# A nanobody against a DUF6477 family protein from Shimia

Target, a DUF6477 family protein from Shimia (possibly one domain of it): MQDILAKLDRLNRPRLLVRAAKAGATEYARDQDLRRHISHRNLPQYSEALSYLYELENTVDQQRRNGSAAYSIVKHIDLLIAMLGEAQLLRATQSF

Starting binder, a 112-residue nanobody (VHH): EVQLVESGGGLVQAGGSLRLSCVASGIDLSLFATAWYRQPPGNERDWVATIHRTRPLYADSVKGRFTVSRDNAKNTLYLQMNSLEPEDTATYYCWDYDKDIWGQGTLVTVSS

Structure prediction before any mutation:
């Protein structure tokens, strides 16, 4: 659990992507927005969802860094929105 | 300056009620998750309740007794605590996700 939040804290992404994702995360609703990335009948718990999104996002970020024709900035921002959304819910429900 | 200020704590007898307030300045509480935590004497901070947009979440130990809400016009987070038990004795803290900032806390003491 704390491992995934620590991994997210170490992510280094362009400021414009992060600012766009933060703006989108204010309206994050996991029942709709998480399902665009996870096709499970039941949505996973926050840390499990976040681990899955982290792996997807690494793949998408590698596409960006490599200049891949498959890269989509819109899809990248959507993924970052879901990651920020899940991260805030995970942190907001953590006990110490 | 960004700041969270809790109030409303005090001494109350078991079975009683209190309403805590957390007034924010320098940030907008409606944008990201905000939460109540509590620290019982000699223990670590425990999660109590969270609100994001209009959706509340509660720790199992307080479900049905506590209600979290937010007044966006006053930029204030509330915790209505009913059916208080001595185990609810703690310092209660407000927390904001966006700025990762805590208030100073307000002490709630529940006597038998």
């Amino acid at each position: 659990m704390q491992d995934i939040l620590a991994k997210l804290d170490r992510l280094n992404r362009p400021r414009l992507l992060v600012r766009a994702a933060k703006a989108g995360a204010t309206e994050y609703a996991r029942d709709q927005d998480l399902r665009r990335h996870i096709s499970h009948r039941n949505l996973p718990q926050y840390s499990e969802a976040l681990s899955y999104l982290y792996e997807l996002e690494n793949t998408v970020d590698q596409q960006r860094r490599n200049g891949s024709a498959a890269y989509s900035i819109v899809k990248h921002i959507d993924l970052l929105i879901a990651m920020l959304g899940e991260a805030q819910l995970l942190r907001a429900t953590q006990s110490f | 300056e960004v700041q969270l200020v809790e109030s409303g704590g005090g001494l109350v007898q078991a079975g009683g009620s209190l309403r805590l307030s957390c007034v924010a300045s320098g940030i907008d509480l409606s944008l990201f998750a905000t939460a109540w935590y509590r620290q019982p004497p000699g223990n670590e901070r425990d999660w109590v309740a969270t609100i994001h947009r209009t959706r509340p979440l509660y720790a199992d130990s307080v479900k049905g007794r506590f209600t979290v809400s937010r007044d966006n016009a006053k930029n204030t987070l509330y915790l209505q605590m009913n059916s208080l038990e001595p185990e609810d004795t703690a310092t209660y803290y407000c927390w904001d996700y966006d700025k990762d900032i805590w208030g100073q806390g307000t002490l709630v003491t529940v006597s038998s």

The site comprised two main stretches of the target, one from Lys22 to Gln32 and one from Gln88 to the terminal Phe96, each partly helix and partly loop. The nanobody's CDR1 and CDR2 met the first stretch and reached across to Gln88. Its CDR3 lay against the helix bearing Gln88, Arg91 and Ala92, while framework residues held the target's tail. Numbering runs sequentially along each chain and follows no antibody scheme.

Every structure and outcome described here came from a computer model's reading of the interface, and none from an experiment. Each candidate was built on the current lead and compared with it.

## CDR3 against the C-terminal helix

The first candidate, Y97P, was predicted to impair binding. In the starting nanobody, Tyr97 of CDR3 rested against the target's Gln88 and Arg91, long side chains that suit a flat aromatic ring. With proline, the model could not place the binder reliably, so there were no new contacts to interpret. Proline has little reach and restricts the backbone, and either property could have been responsible. The starting design remained the current lead.

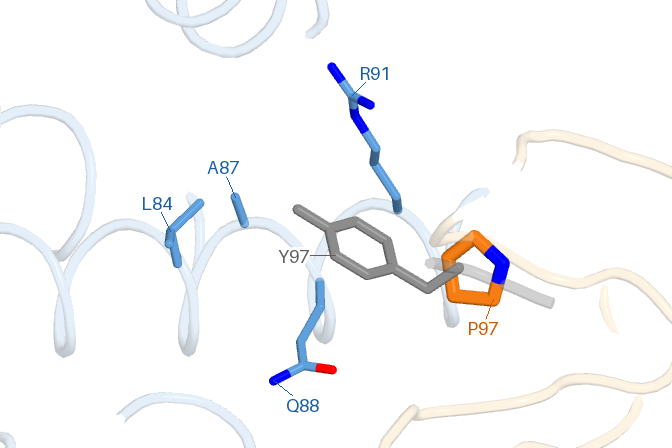
Y97P laid onto the earlier design's pose near target Leu84, Ala87, Gln88 and Arg91, with the old side chain in gray, the new one in orange and target residues in blue. Dashes in these pictures mark polar contacts in a single prediction; only those that persist from model to model count as bonds in the text.

Y97F was predicted to leave binding about the same. Phenylalanine, which is tyrosine without the hydroxyl, stayed against the target's Gln88 and Arg91 and also touched Leu84 and Ala87. The ring seemed to supply most of what this position needed, although the wider contact brought no advantage. Tyr97 was retained.

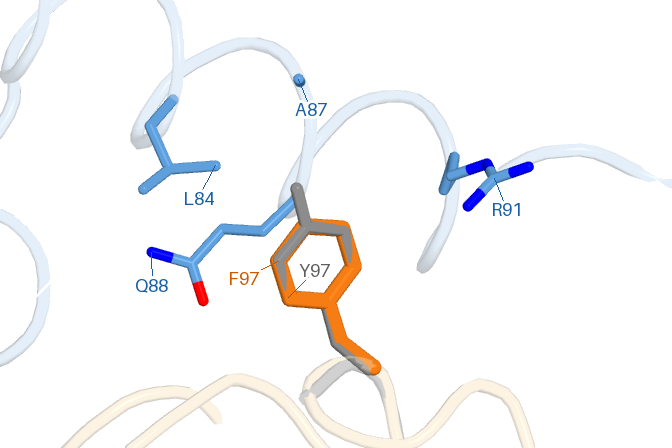
Y97F with target Leu84, Ala87, Gln88 and Arg91.

## CDR2 near Ala92 and Glu27

The mutation T50V was predicted to improve binding. The binder's Thr50 had lain against the target's Ala92 and formed a hydrogen bond to its backbone. Valine, nearly the same shape but with a methyl in place of the hydroxyl, kept the packing and gave up that bond. A nonpolar group plausibly made a better neighbor for the alanine methyl.

The surrounding polar contacts also shifted. The binder's Trp47 lost its hydrogen bonds to target Ala92 and Ser95, but Tyr37 took up the Ala92 backbone and Asp46 took up Ser95. The binder's His52 gained a bond to the backbone of target Thr26. Some of the benefit may have come from this rearrangement. The Val50 candidate became the current lead.

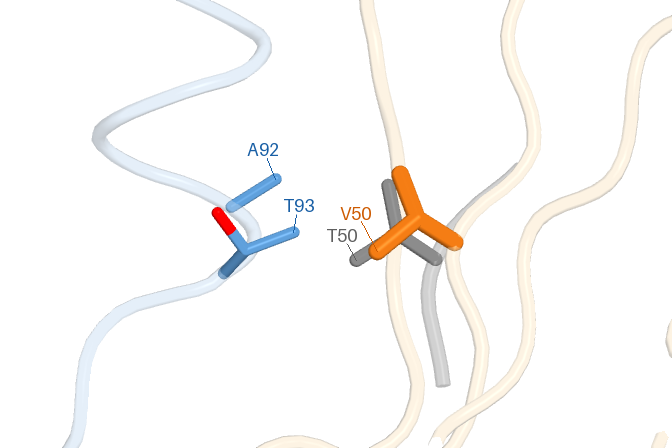
T50V beside target Ala92 and Thr93.

With R53N, the nanobody was expected to be a stronger binder. In the current lead, Arg53 of CDR2 touched the target's Glu27, hydrogen-bonded to its backbone and formed a salt bridge with its side chain. Asparagine preserved the touch and the backbone bond, without the charge pair. Nearby, the binder's Phe32 and His52 lost, respectively, their packing and hydrogen bond with target Thr26.

These losses did not explain the gain. One possibility was that the salt bridge had been worth little, as is common for exposed ones, and that a shorter, less flexible side chain reached the backbone at lower cost. Asn53 was carried forward.

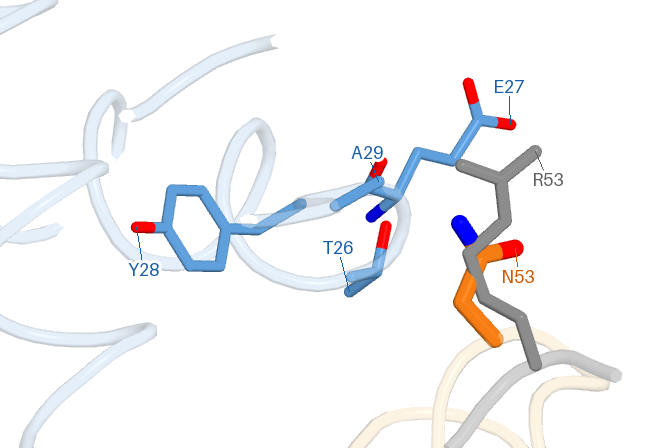
R53N with target Thr26, Glu27, Tyr28 and Ala29.

## The CDR3 residues flanking Arg91

W95V was predicted to be very harmful. The binder's Trp95, at the base of CDR3, covered the target's Arg91 and Ala92. An indole offers a broad face to an arginine side chain and can cover a small neighbor at the same time. The valine candidate yielded no trustworthy complex, probably because so short a side chain could not replace that surface. It was set aside.

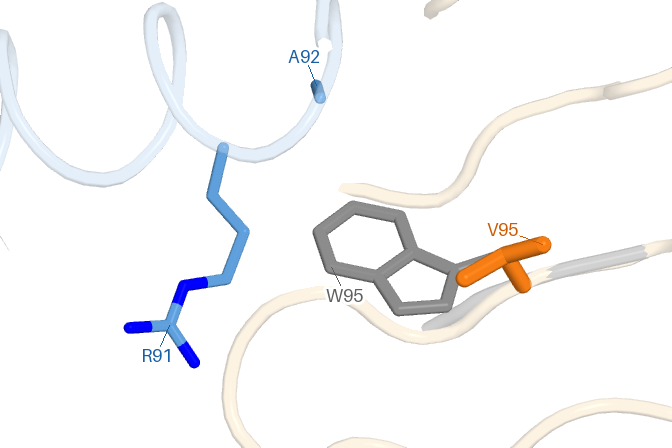
W95V superimposed on the earlier design's pose, with target Arg91 and Ala92.

Arginine at the same position, W95R, was expected to reduce affinity sharply. The tryptophan's contacts with target Arg91 and Ala92 again gave way to an uncertain placement of the binder. Arginine has length but lacks the broad nonpolar face, and it would have brought a positive charge close to Arg91. Taken with valine, this suggested that the site needed the large ring itself, and Trp95 stayed.

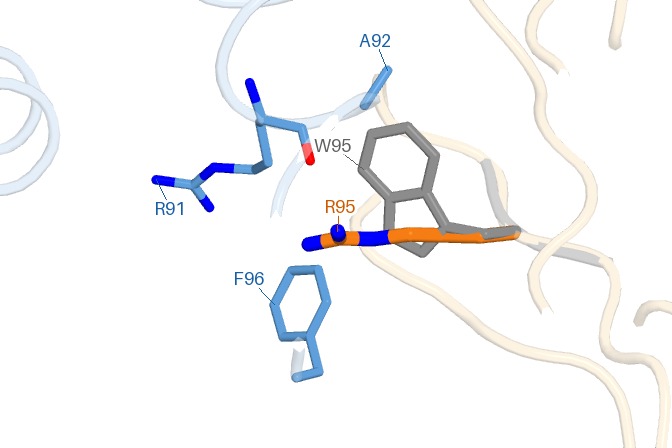
W95R overlaid on the earlier design's pose, with target Arg91, Ala92 and Phe96.

The candidate carrying Y97N was expected to be a much weaker binder. In the current lead, Tyr97 lay against the target's Leu84 as well as Gln88 and Arg91. With asparagine, the model settled on no dependable arrangement. A small polar amide was presumably a poor substitute for a ring spread across that helix face, and the mutation was dropped.

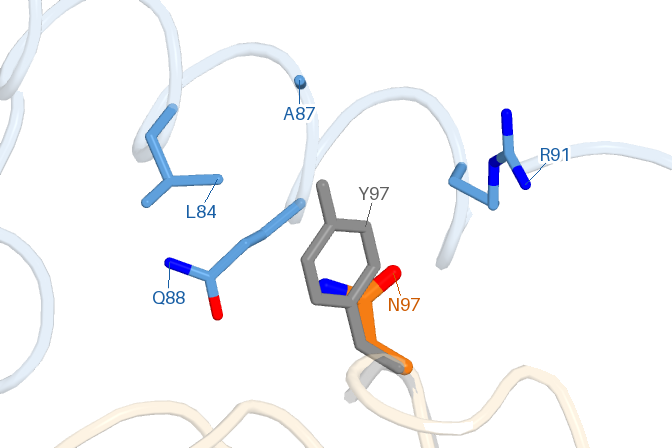
Y97N placed on the earlier design's pose, near target Leu84, Ala87, Gln88 and Arg91.

Y97F, now made alongside Val50 and Asn53, was predicted to be harmless but no improvement. Phenylalanine met the same target residues as tyrosine: Leu84, Gln88 and Arg91. In this background, too, the hydroxyl appeared dispensable. The current lead kept its tyrosine.

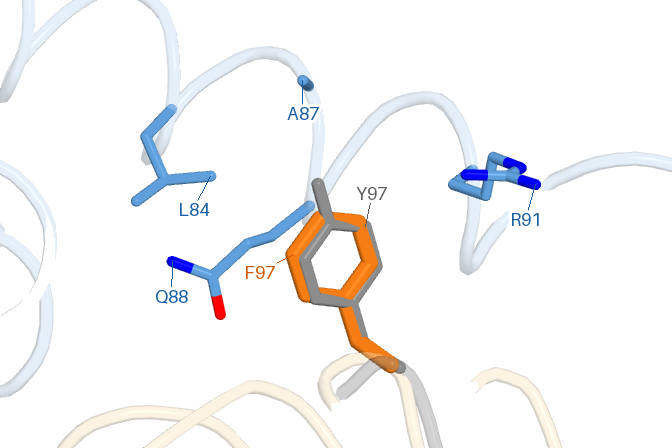
Y97F against target Leu84, Ala87, Gln88 and Arg91.

## The rim at Tyr46 and the CDR1 face

L57V was expected to enhance affinity. Leu57 of CDR2 had rested on the target's Tyr46, outside the two main stretches, whereas the shorter valine only grazed it. Elsewhere, the binder's Phe32 regained its contact with target Thr26. The smaller residue may have let the nanobody settle better against the rest of the site, or its branched side chain may have suited the local backbone, but the contacts did not establish a cause. Val57 joined the current lead.

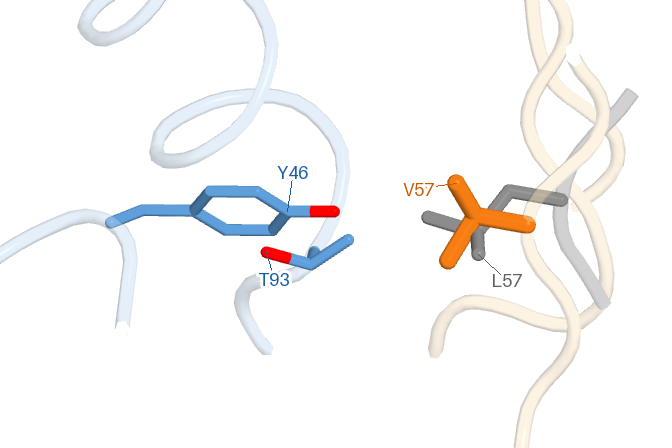
L57V with target Tyr46 and Thr93.

In CDR1, F32W was predicted to be helpful. The binder's Phe32 had bridged the target's Thr26 and Gln88. Tryptophan kept both and extended to Lys22 and Ala25, so its larger ring plausibly covered more of the nonpolar surface between the two helices, including the hydrocarbon stem of the lysine.

The binder's His52 adjusted as well. It exchanged a hydrogen bond to the backbone of target Ala25 for bonds to the backbones of Thr26 and Tyr28, and it came to lie against Tyr28. The binder's Tyr97 lost touch with target Leu84. The Trp32 candidate took over as the current lead.

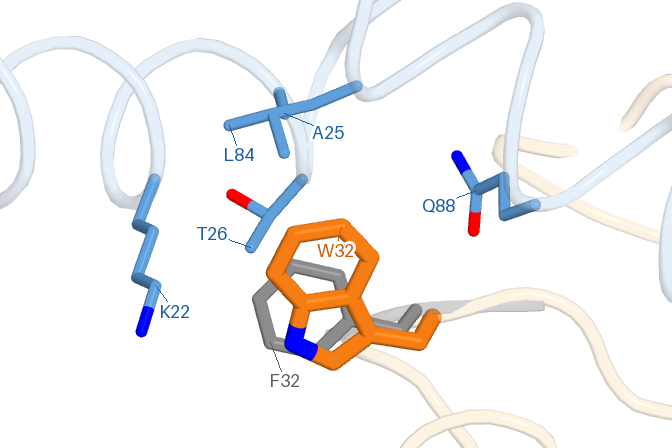
F32W among target Lys22, Ala25, Thr26, Leu84 and Gln88.

## The surface formed by Gln88 and Arg91

Y97L was predicted to impair binding severely. The binder's Tyr97 now rested on target Gln88 and Arg91, and with leucine in its place the model had no firm view of the complex. Leucine is hydrophobic but branched and nonplanar, so hydrophobicity alone did not seem to satisfy this surface. The current lead was unchanged.

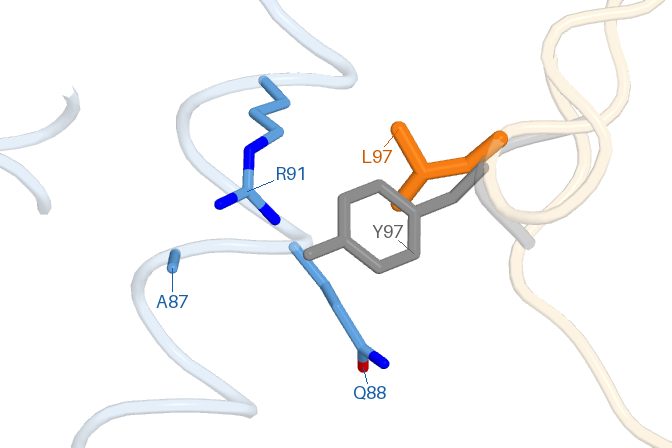
Y97L near target Ala87, Gln88 and Arg91.

Histidine, introduced by Y97H, was also expected to give a far weaker binder. The tyrosine's packing against target Gln88 and Arg91 was replaced by no reliable binding geometry. Although histidine is aromatic, its ring is smaller and more polar than tyrosine's, which suggested that the size and character of the ring mattered too. It was not kept.

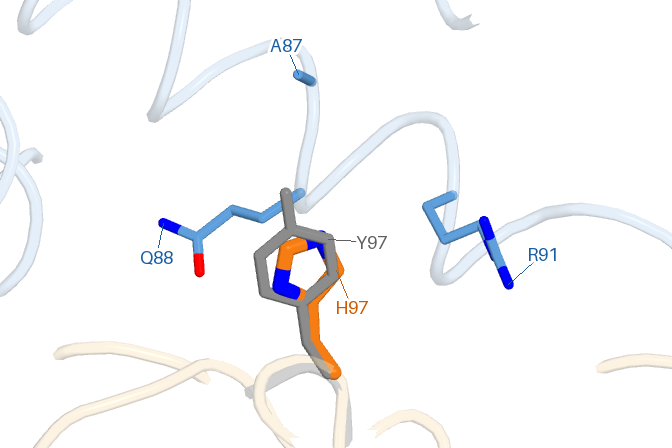
Y97H laid over the earlier design's pose, with target Ala87, Gln88 and Arg91.

Made in the Trp32 lead, Y97F was predicted to be harmful. Phenylalanine touched target Gln88 and Arg91 just as tyrosine had, so the contacts offered no explanation. The same mutation had been neutral in earlier leads, a reminder that tolerance of a substitution can depend on the rest of the design. Tyr97 remained.

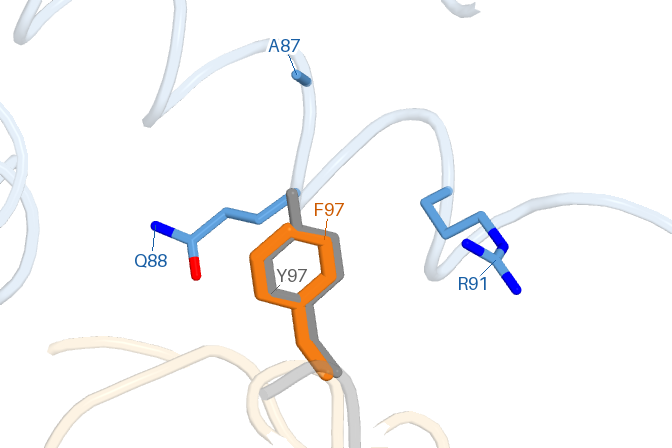
Y97F beside target Ala87, Gln88 and Arg91.

The larger ring of Y97W was expected to reduce affinity. Tryptophan kept the tyrosine's contacts with target Gln88 and Arg91 and added Leu84 and Ala87. The binder's Trp32 also reached target Leu84, and its Tyr37 came against Ala92.

CDR2, however, was disturbed. Its His52 left target Gln88 and moved a hydrogen bond from the backbone of Thr26 to that of Ala25, while its Asn53 lost a bond to the backbone of target Tyr28. The extra bulk may have shifted the nanobody, gaining local contact at the expense of the fit elsewhere. The candidate was not adopted.

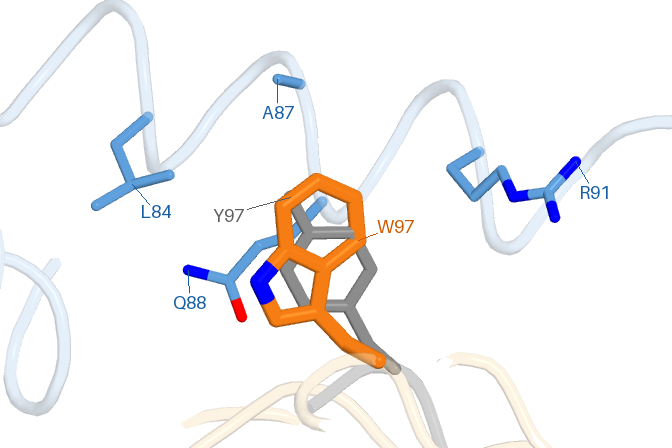
Y97W with target Leu84, Ala87, Gln88 and Arg91.

## The patch around Ala92

W95V, repeated in the current lead, was predicted to impair binding greatly. The binder's Trp95 still covered target Arg91 and Ala92, and the valine candidate again could not be positioned with any certainty. The mutations gained at positions 57 and 32 evidently did not compensate for the missing indole, so Trp95 was kept.

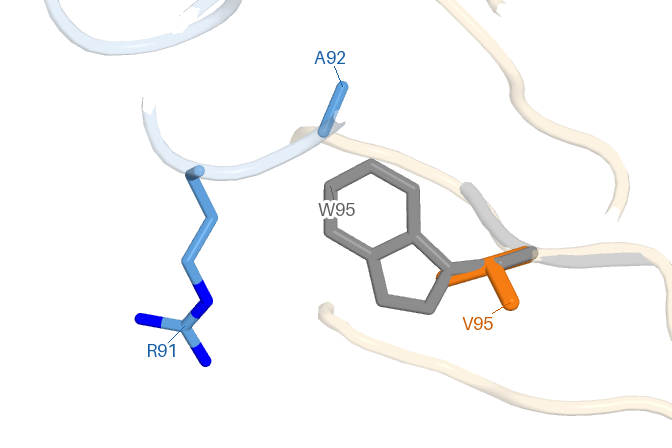
W95V superimposed on the earlier design's pose, beside target Arg91 and Ala92.

V50G was predicted to be highly harmful. The binder's Val50 sat against the target's Ala92, and with glycine the model found no credible complex. Removing the side chain would probably have left a gap and loosened the binder's backbone. Read with the threonine result, this suggested that the position needed to be filled, preferably by something nonpolar. Val50 stayed.

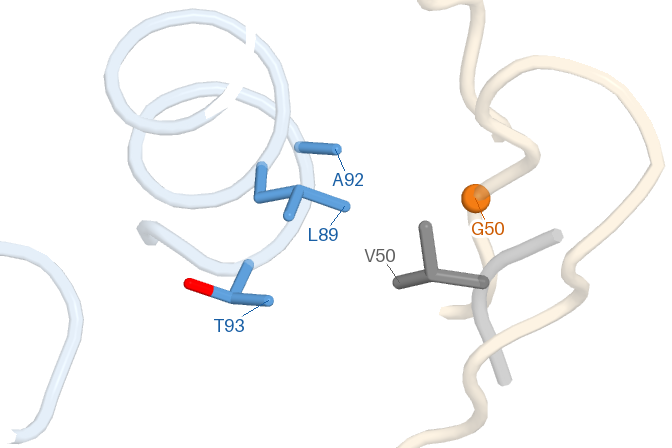
V50G overlaid on the earlier design's pose, with target Leu89, Ala92 and Thr93.

## The interface as a whole

The best design carried T50V, R53N, L57V and F32W. It was expected to be a far stronger binder than the starting nanobody, and its interface was modelled with confidence.

Its sequence was: EVQLVESGGGLVQAGGSLRLSCVASGIDLSLWATAWYRQPPGNERDWVAVIHNTRPVYADSVKGRFTVSRDNAKNTLYLQMNSLEPEDTATYYCWDYDKDIWGQGTLVTVSS

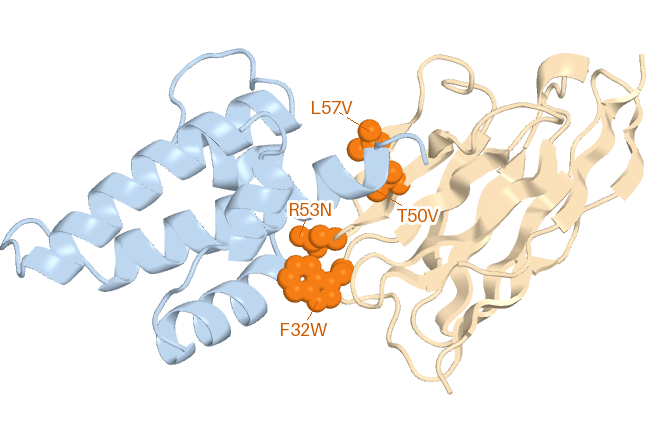
The whole final complex, with the target in pale blue, the binder in pale orange and the side chains that differ from the start as orange spheres.

Several contacts in this model were never tested by mutation. The binder's Tyr37, Arg45, Asp46, Trp47 and Trp102 held the target from Arg91 to Phe96, and its Ala33 and His52 hydrogen-bonded to Gln88. Salt bridges joined binder Arg55 to target Asp31 and binder Asp100 to target Arg91.

The predictions favored a binder that covered the target's Gln88, Arg91 and Ala92 with closely fitted side chains: tryptophan at binder position 95, tyrosine at 97 and the small, nonpolar valine at 50. They also favored tryptophan at 32, spanning target Lys22, Ala25, Thr26 and Gln88, a short polar asparagine at 53 to meet the backbone of target Glu27 and Tyr28, and valine over leucine at 57, beside target Tyr46.

They argued against emptying position 50, against trading the indole at 95 for a small or positively charged side chain, and against nonaromatic residues, histidine or the bulkier tryptophan at 97, where even phenylalanine was at best neutral. Throughout, the predictions rewarded the fit of the whole interface more consistently than any added contact or retained salt bridge.